A methionine on a helix of the target is the most distinctive residue of the site, a long, flexible side chain among many alanines. The site combined helical surfaces with a short strand and its flanking loops, and belonged to a putative FAD-dependent pyridine nucleotide-disulphide oxidoreductase from Novosphingobium, of which the sequence may cover only one domain.

Target sequence: MIPCDAVIVGVGIVPATSLARDAGIGVNNGIIVDRRCQTSNPAVFAAGDVAEQDGFFGGRFRQETYQNAADQAQAAALAMLGQEVSYCKPMWYWSDQFDLNIQFCGQIPVDAEVAIRGEMDSNAFVAFFLAGQAIEGVLTVNRAPDMGVGKRLVERRARASAASLADAGVSLRDLLKQAS

Starting minibinder, 93 residues: GEEEEEEEAIKEAWKLAKKIKKKAKKLGKKVKIKLLDVSGDSPEDRKYFIDTVKKKEEERKKLKKKGKKDPKNELEIVLAIDAKEGSFMAVVN

Structure prediction before any mutation:
Amino acid sequence: MIPCDAVIVGVGIVPATSLARDAGIGVNNGIIVDRRCQTSNPAVFAAGDVAEQDGFFGGRFRQETYQNAADQAQAAALAMLGQEVSYCKPMWYWSDQFDLNIQFCGQIPVDAEVAIRGEMDSNAFVAFFLAGQAIEGVLTVNRAPDMGVGKRLVERRARASAASLADAGVSLRDLLKQAS
Amino acid sequence: GEEEEEEEAIKEAWKLAKKIKKKAKKLGKKVKIKLLDVSGDSPEDRKYFIDTVKKKEEERKKLKKKGKKDPKNELEIVLAIDAKEGSFMAVVN
Repeated sequence: MIPCDAVIVGVGIVPATSLARDAGIGVNNGIIVDRRCQTSNPAVFAAGDVAEQDGFFGGRFRQETYQNAADQAQAAALAMLGQEVSYCKPMWYWSDQFDLNIQFCGQIPVDAEVAIRGEMDSNAFVAFFLAGQAIEGVLTVNRAPDMGVGKRLVERRARASAASLADAGVSLRDLLKQAS
Repeated sequence: GEEEEEEEAIKEAWKLAKKIKKKAKKLGKKVKIKLLDVSGDSPEDRKYFIDTVKKKEEERKKLKKKGKKDPKNELEIVLAIDAKEGSFMAVVN
């Protein structure tokens, strides 16, 4: 059982999108921003739950997570200061349920192949979600240290077989180094 | 609940403002940052934001008309925060 509460936060119609619209700023499924967090008005930047951005896996997407709000805000700050920035990251969030620390990064592709590293019954495992051999999602349950490497595998669009990912004898860090 | 989320968003906004100022100082830039909480139903705050966008747009046009480059080392930023959405908009010269 994998808890997910990100959907709950994103359901409401936001007054901030109506405010942006009233200010003549382009909106759709959120305030439209580019990878510099810049809106249709060059003087205005937007970040966080309200922003509709390029999805890491294509298309347009709204990320309603604390991590996106924080990371996208940092990107916006750099862009406002004239620094070179291109923000496009997979979703990453976490939840603590009883004694479980649960983290997820990426997406679960249609017809995903799943690789389980560790034992699901032990409340301590990693699950990888594959599109073919492309690592598109990683779930950690009481394996927070593995999320660091797991996120990088997703961000680098790493490829690996389900067998390799499931084999505890295969170092995830080595798989990351082989990703190119 | 909702009140605790608003306090956290405001704290995060001040942390962001501090980081912007710190980065700006490293780049030899001066910034003024004003925080505006737009998460309420205040018509006054909504009007202020809209007027600020128009004002900054006009200032940007005047700088271009005079042939001056946008002075990246002197920035005024209105950081409008929507705590209910965990988001912000920033209006910059």

All structures and binding effects described here were computed, and however plausible, none was measured. In the starting model, the binder's third strand paired with the target backbone at Ala43, Phe45 and Ala47. Its first helix lay against the target helix bearing Met80 and Leu81, and its second against target Leu19, Asp22 and Ala23. Every mutant was made from, and compared with, the best design so far, called the baseline.

## Mutant 1: A90S

Predicted binding was essentially unchanged by A90S, in the binder's third strand. Like alanine, serine made a backbone hydrogen bond to target Phe45 and lay against Met80, although the pose shifted. A small hydroxyl group seemed tolerable here, but the starting design remained the baseline.

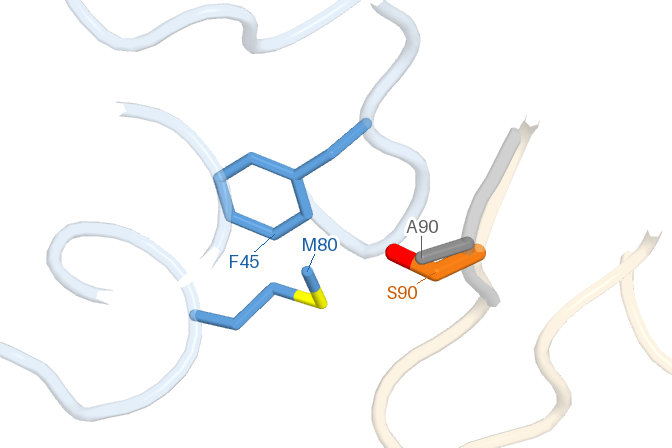
A90S beside target Phe45 and Met80, with the old side chain gray, the new one orange and target residues blue, as in all close-ups. The close-ups each come from a single predicted structure, whose polar contacts are dashed; the discussion ignores those that don't recur across predictions.

## Mutant 2: F88I and A90R

Together, F88I and A90R were disfavored by the calculation. Binder Phe88 had covered target Ala47, Ala73 and Ala76, and both original residues had hydrogen-bonded to the target strand. Neither replacement held a steady contact, the pose moved, and neighboring binder Ser87 and Met89 lost packing. Losing the ring or introducing a long, charged side chain could each have unseated the strand.

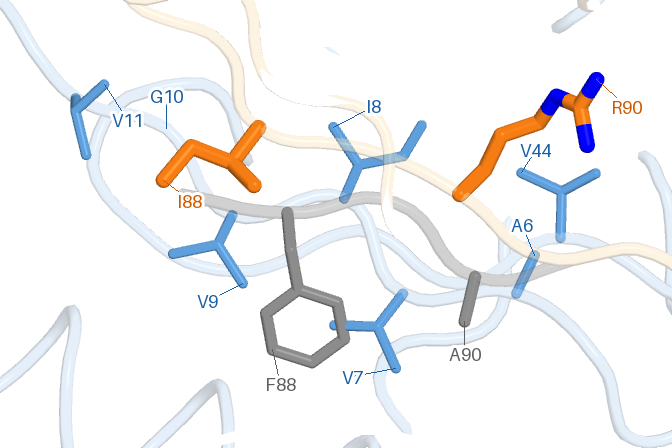
F88I and A90R, with target residues Ala6 to Val11 and Val44.

## Mutant 3: K19Q and M89F

K19Q with M89F left predicted binding about where it was. In the first helix, Gln19 formed a hydrogen bond to target Gln74, which lysine had only grazed. In the third strand, Phe89 kept methionine's contacts with target Leu19, Ile31 and Ala46 but exchanged Ala20 for Ala16. The pose shifted, gains and losses may have cancelled, and neither mutation was retained.

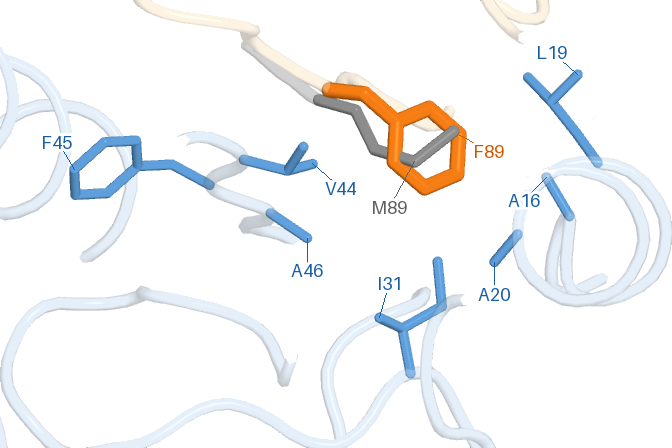
M89F among target Ala16, Leu19, Ala20, Ile31 and Ala46.

## Mutant 4: L16A

L16A was predicted to impair binding. Leucine had reached from the binder's first helix to target Ala73, whereas alanine merely brushed Gln74. Cutting the side chain back to a methyl group may have left too little bulk between the helices.

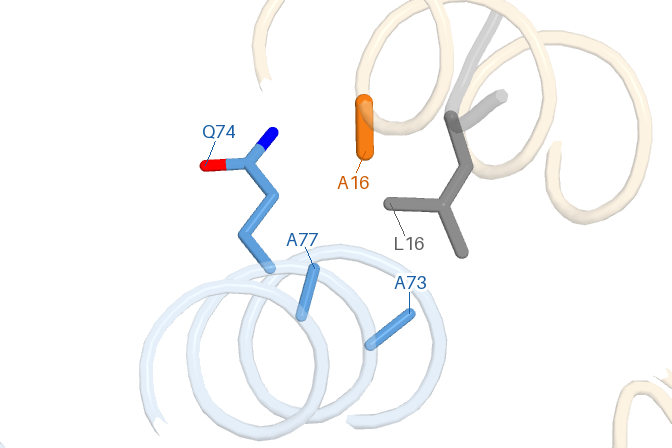
L16A opposite target Ala73, Gln74 and Ala77.

## Mutant 5: I50G

The modelled interface deteriorated with I50G. From the second helix, isoleucine had rested on target Leu19, Asp22 and Ala23, and glycine maintained none of these contacts. The lost nonpolar packing was a likely cause, perhaps compounded by glycine's tendency to destabilize helices.

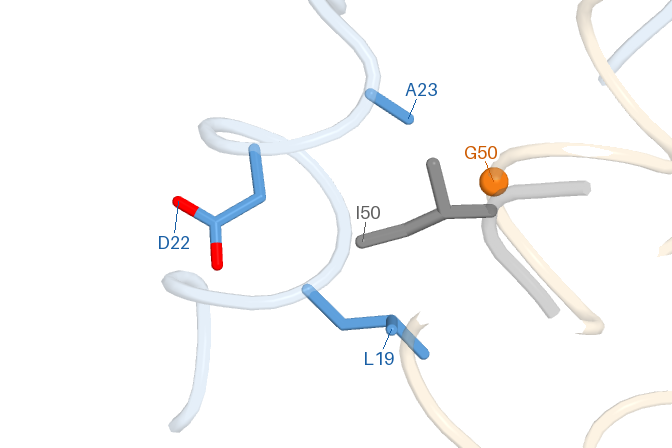
I50G facing target Leu19, Asp22 and Ala23.

## Mutant 6: L16E and V92I

The calculation was indifferent to L16E combined with V92I. Glu16 only skimmed target Ala73, while Ile92, in the third strand, preserved valine's backbone bond to target Ala43 and its packing on Phe45 and Met80. In a shifted pose, binder Val53 reached target Ile25 and binder Glu85 reached target Ala16. Close packing on Ala73 thus appeared dispensable in this combination, which was not kept.

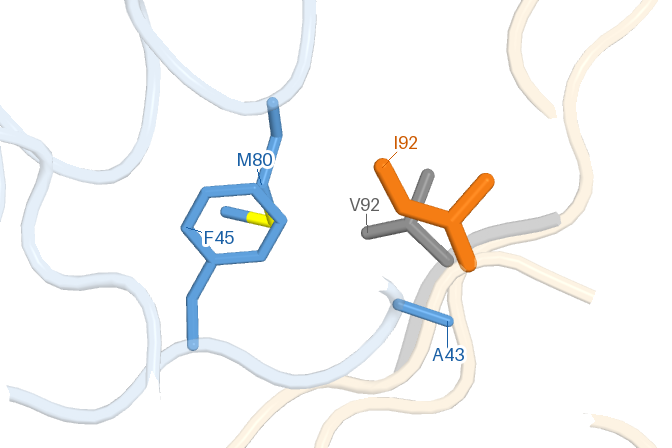
V92I beside target Ala43, Phe45 and Met80.

## Mutant 7: V38I and E85S

Two loop mutations, V38I and E85S, were jointly predicted to improve binding. Valine had packed on target Leu19, and the longer isoleucine also reached Ala16. Residue 85 made only glancing contacts before and after, but serine removed a negative charge near target Asp49. Extra packing or reduced repulsion could have contributed, despite binder Met89 losing target Ala46. Both mutations entered the baseline.

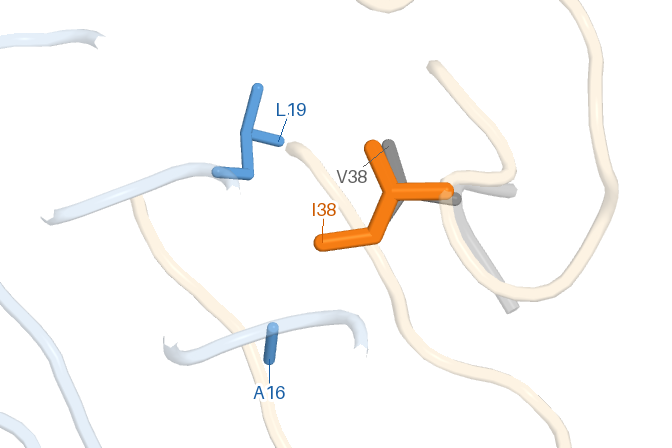
V38I against target Ala16 and Leu19.

## Mutant 8: A90W

A90W reduced predicted binding. Tryptophan retained the backbone bond to target Phe45 and the contact with Met80, and spread over Phe45, Ala46, Ala47, Ala73 and Ala76. However, binder Phe88 lost target Ala47 and Ala76, and binder Ser87 lost its hydrogen bond to the target Asp49 backbone. The large ring apparently competed for surface that Phe88 already covered.

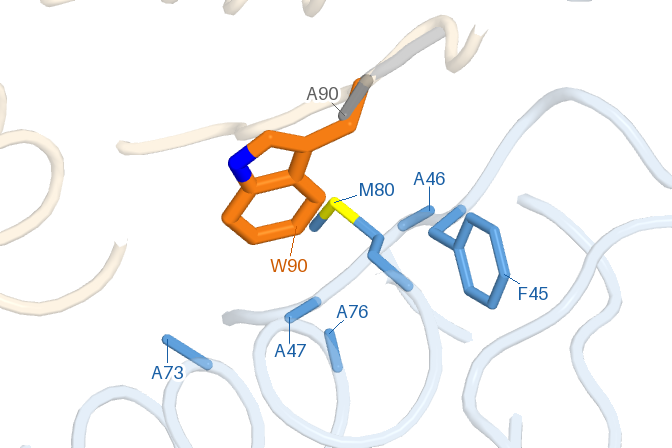
A90W with target Phe45, Ala46, Ala47, Ala73, Ala76 and Met80.

## Mutant 9: V92I

Made alone on the updated baseline, V92I was disfavored by the calculation. Its contacts with target Ala43, Phe45 and Met80 again matched those of valine. The pose shifted, with binder Phe88 leaving target Met80 and binder Lys29 bonding to the target Leu81 backbone. Given the neutral result alongside L16E, any cost of the extra carbon probably depended on the surrounding sequence.

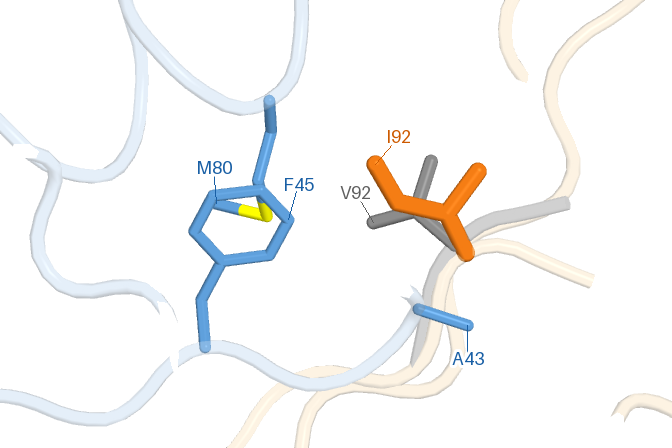
V92I next to target Ala43, Phe45 and Met80.

## Mutant 10: K29H

Predicted binding was reduced by K29H, in the loop after the first helix. Lysine had lightly touched target Leu81, and histidine had no lasting contact. As the pose changed, binder Leu27 lost its packing on Leu81 while binder Ile20 gained it. These small exchanges did not clearly explain the outcome.

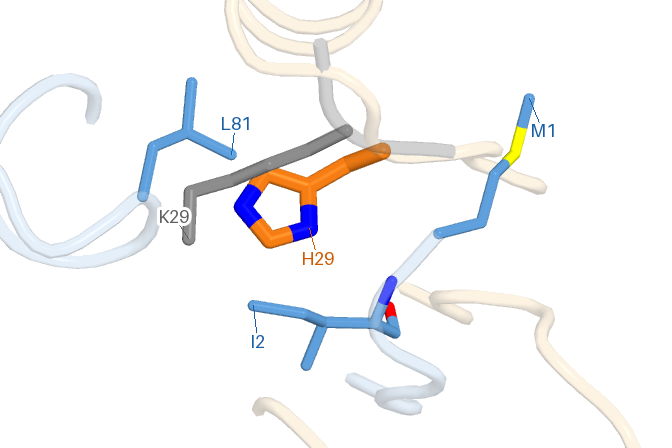
K29H near target Met1, Ile2 and Leu81.

## Mutant 11: A24M and F88W

With A24M and F88W, the modelled interface deteriorated sharply. Met24, in the first helix, still packed on target Leu81, and Trp88 kept phenylalanine's backbone bond and its contacts with target Ala47, Ala73, Ala76 and Met80. Elsewhere, binder Leu27 lost target Gln83 and binder Ile77 lost target Met80. The larger side chains found no new partners and may have crowded the interface, though their effects could not be separated.

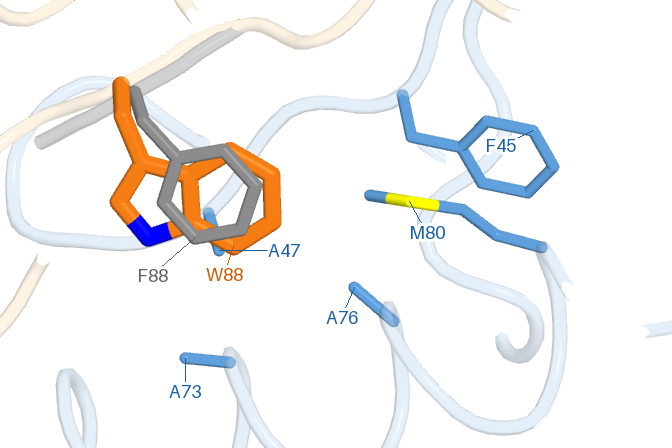
F88W with target Phe45, Ala47, Ala73, Ala76 and Met80.

## Mutant 12: E57Y

The calculation disfavored E57Y, in the second helix. Glutamate had scarcely reached target Asn41, whereas tyrosine packed on both Asn41 and Pro42. The contacts offered no explanation, but showed that covering more of this loop did not guarantee a better prediction.

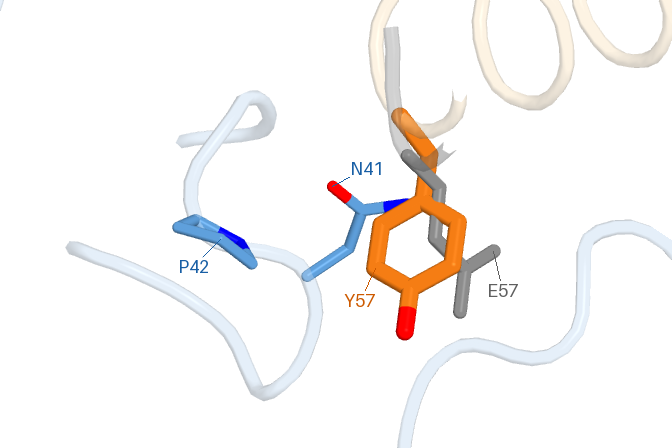
E57Y beside target Asn41 and Pro42.

## Mutant 13: S87E

S87E, at the start of the third strand, was predicted to impair binding. Serine had hydrogen-bonded to the backbone of target Asp49 and Val50, and glutamate held only to Val50. Binder Phe88 also lost target Ala76 and Met80, and binder Met89 lost target Leu19. A longer, acidic side chain beside Asp49 plausibly disturbed the seating of the strand.

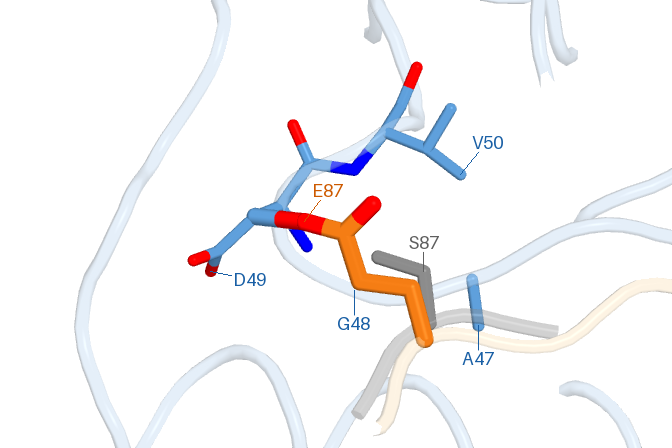
S87E against target Ala47, Gly48, Asp49 and Val50.

## Mutant 14: G86N

The modelled interface improved with G86N, in the loop preceding the third strand. Glycine had no steady contact in the baseline, while asparagine lightly touched target Ala47, Gly48, Asp49 and Ala69. Binder Glu12 gained a hydrogen bond to target Tyr66, and binder Ile20 and Lys29 engaged target Leu81, although binder Arg60 left target Pro42. Asparagine may have helped indirectly by restraining the loop, and it was carried forward.

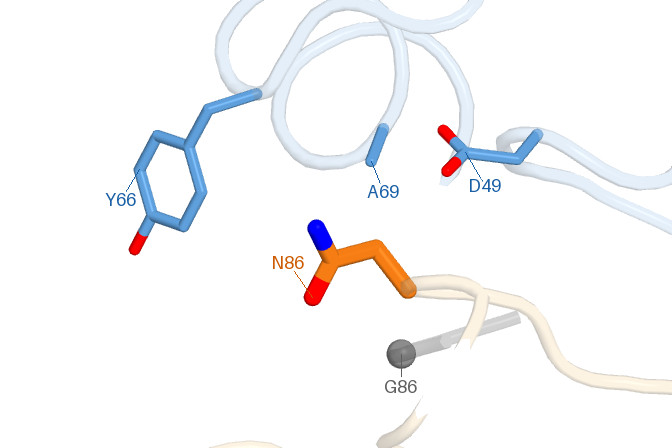
G86N near target Asp49, Tyr66 and Ala69.

## Mutant 15: F49W

F49W lowered predicted binding. Tryptophan, like phenylalanine, packed from the second helix onto target Leu19, but the pose shifted. Binder Glu57 and Arg60 gained contacts along target Asn41 to Ala43, while binder Ile50 lost target Leu19, and the hydrogen bonds from binder Ser85 to target Asp49 and binder Glu12 to target Tyr66 disappeared. The larger ring seemingly displaced its neighbor.

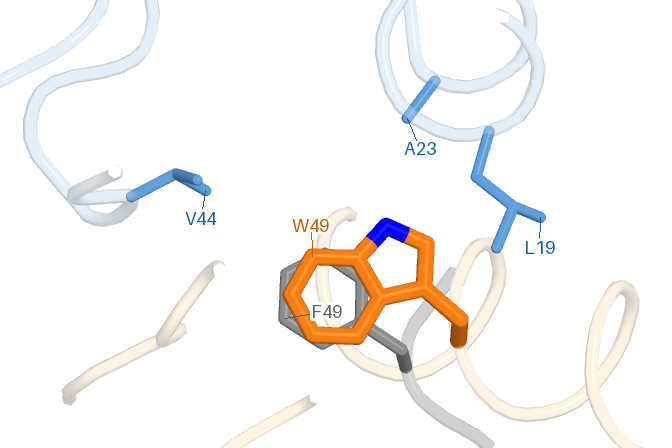
F49W with target Leu19, Ala23 and Val44.

## Mutant 16: E12K

The charge reversal E12K, in the first helix, made no appreciable difference to predicted binding. Lysine abandoned glutamate's hydrogen bond to target Tyr66, and binder Ile20 lost target Ala77 and Leu81. Those contacts were therefore unlikely to explain the benefit of G86N. The baseline kept Glu12.

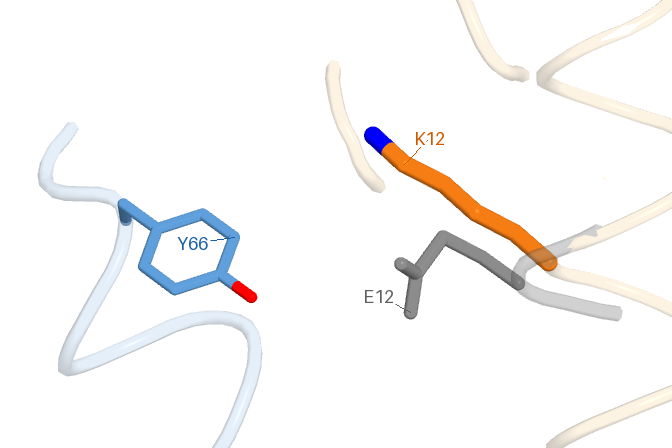
E12K near target Tyr66.

## Mutant 17: M89I

M89I was favored by the calculation and joined the baseline. Methionine had touched target Ala20 and Ile31, whereas isoleucine kept Ala20 and packed on Val44 and Ala46 of the target strand. Binder Asp82 gained packing on target Pro15 and Ala16 and a hydrogen bond to the Ala16 backbone, while binder Glu12 and Ile20 lost contacts. Isoleucine's β-branched shape suits strands and may have fitted this nonpolar patch more snugly.

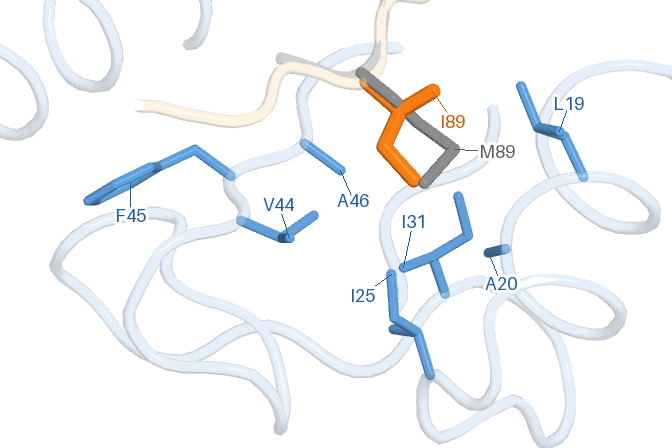
M89I among target Leu19, Ala20, Ile31, Val44 and Ala46.

## Mutant 18: I38V and R60E

Predicted binding was little altered by I38V with R60E, and the baseline stood. Restoring valine gave up target Ala16 but kept Leu19, and Glu60, in the second helix, lost arginine's packing on target Pro42. Unless the mutations offset each other, neither contact mattered much, which cautioned against crediting V38I alone for the earlier gain.

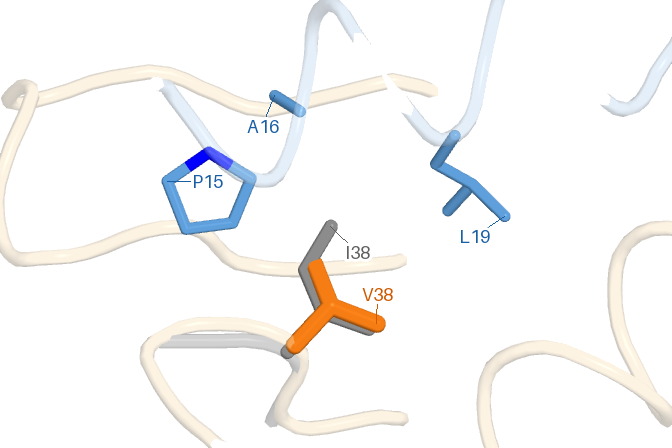
I38V beside target Pro15, Ala16 and Leu19.

## The resulting design and the needs of the site

The best design was mutant 17, carrying V38I, E85S, G86N and M89I. Its predicted binding was far better than that of the starting design, and its interface was modelled with confidence.

Final sequence: GEEEEEEEAIKEAWKLAKKIKKKAKKLGKKVKIKLLDISGDSPEDRKYFIDTVKKKEEERKKLKKKGKKDPKNELEIVLAIDAKSNSFIAVVN

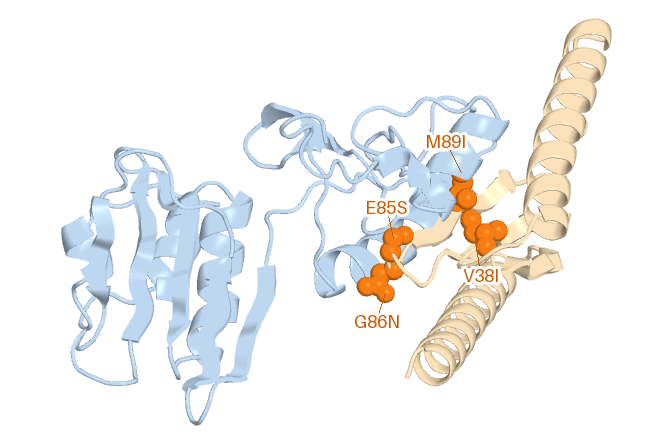
The final complex, with the target pale blue, the binder pale orange and side chains that differ from the start as orange spheres.

The predictions favored a binder strand paired with target Ala43, Phe45 and Ala47 and carrying closely fitted side chains. These were phenylalanine at binder position 88 over the target's alanines and Met80, isoleucine at 89 against Ala20, Val44 and Ala46, a small residue at 90 and valine at 92. Beside target Asp49, the preferred binder residues were small, polar and uncharged: Ser85, Asn86 and Ser87, although Ser85 was only introduced together with V38I.

Around the strand, the predictions favored covering target Leu19 with binder Ile50, Phe49 and an aliphatic residue at 38, next to a salt bridge from binder Arg46 to target Asp22 that was never varied. On the other side, the best model placed binder Ala24, Leu27 and Lys29 at target Leu81, and leucine fared better than alanine at binder position 16. Peripheral contacts with target Tyr66 and Pro42 appeared optional.

The calculations argued against stripping the side chain from binder position 50, placing glutamate at 87, or substituting histidine at 29 or tyrosine at 57. Tryptophan was disfavored at 49 and 90, and strongly so at 88 in combination with A24M. In these models, added bulk was of little use where it cost neighboring residues their hold on the target.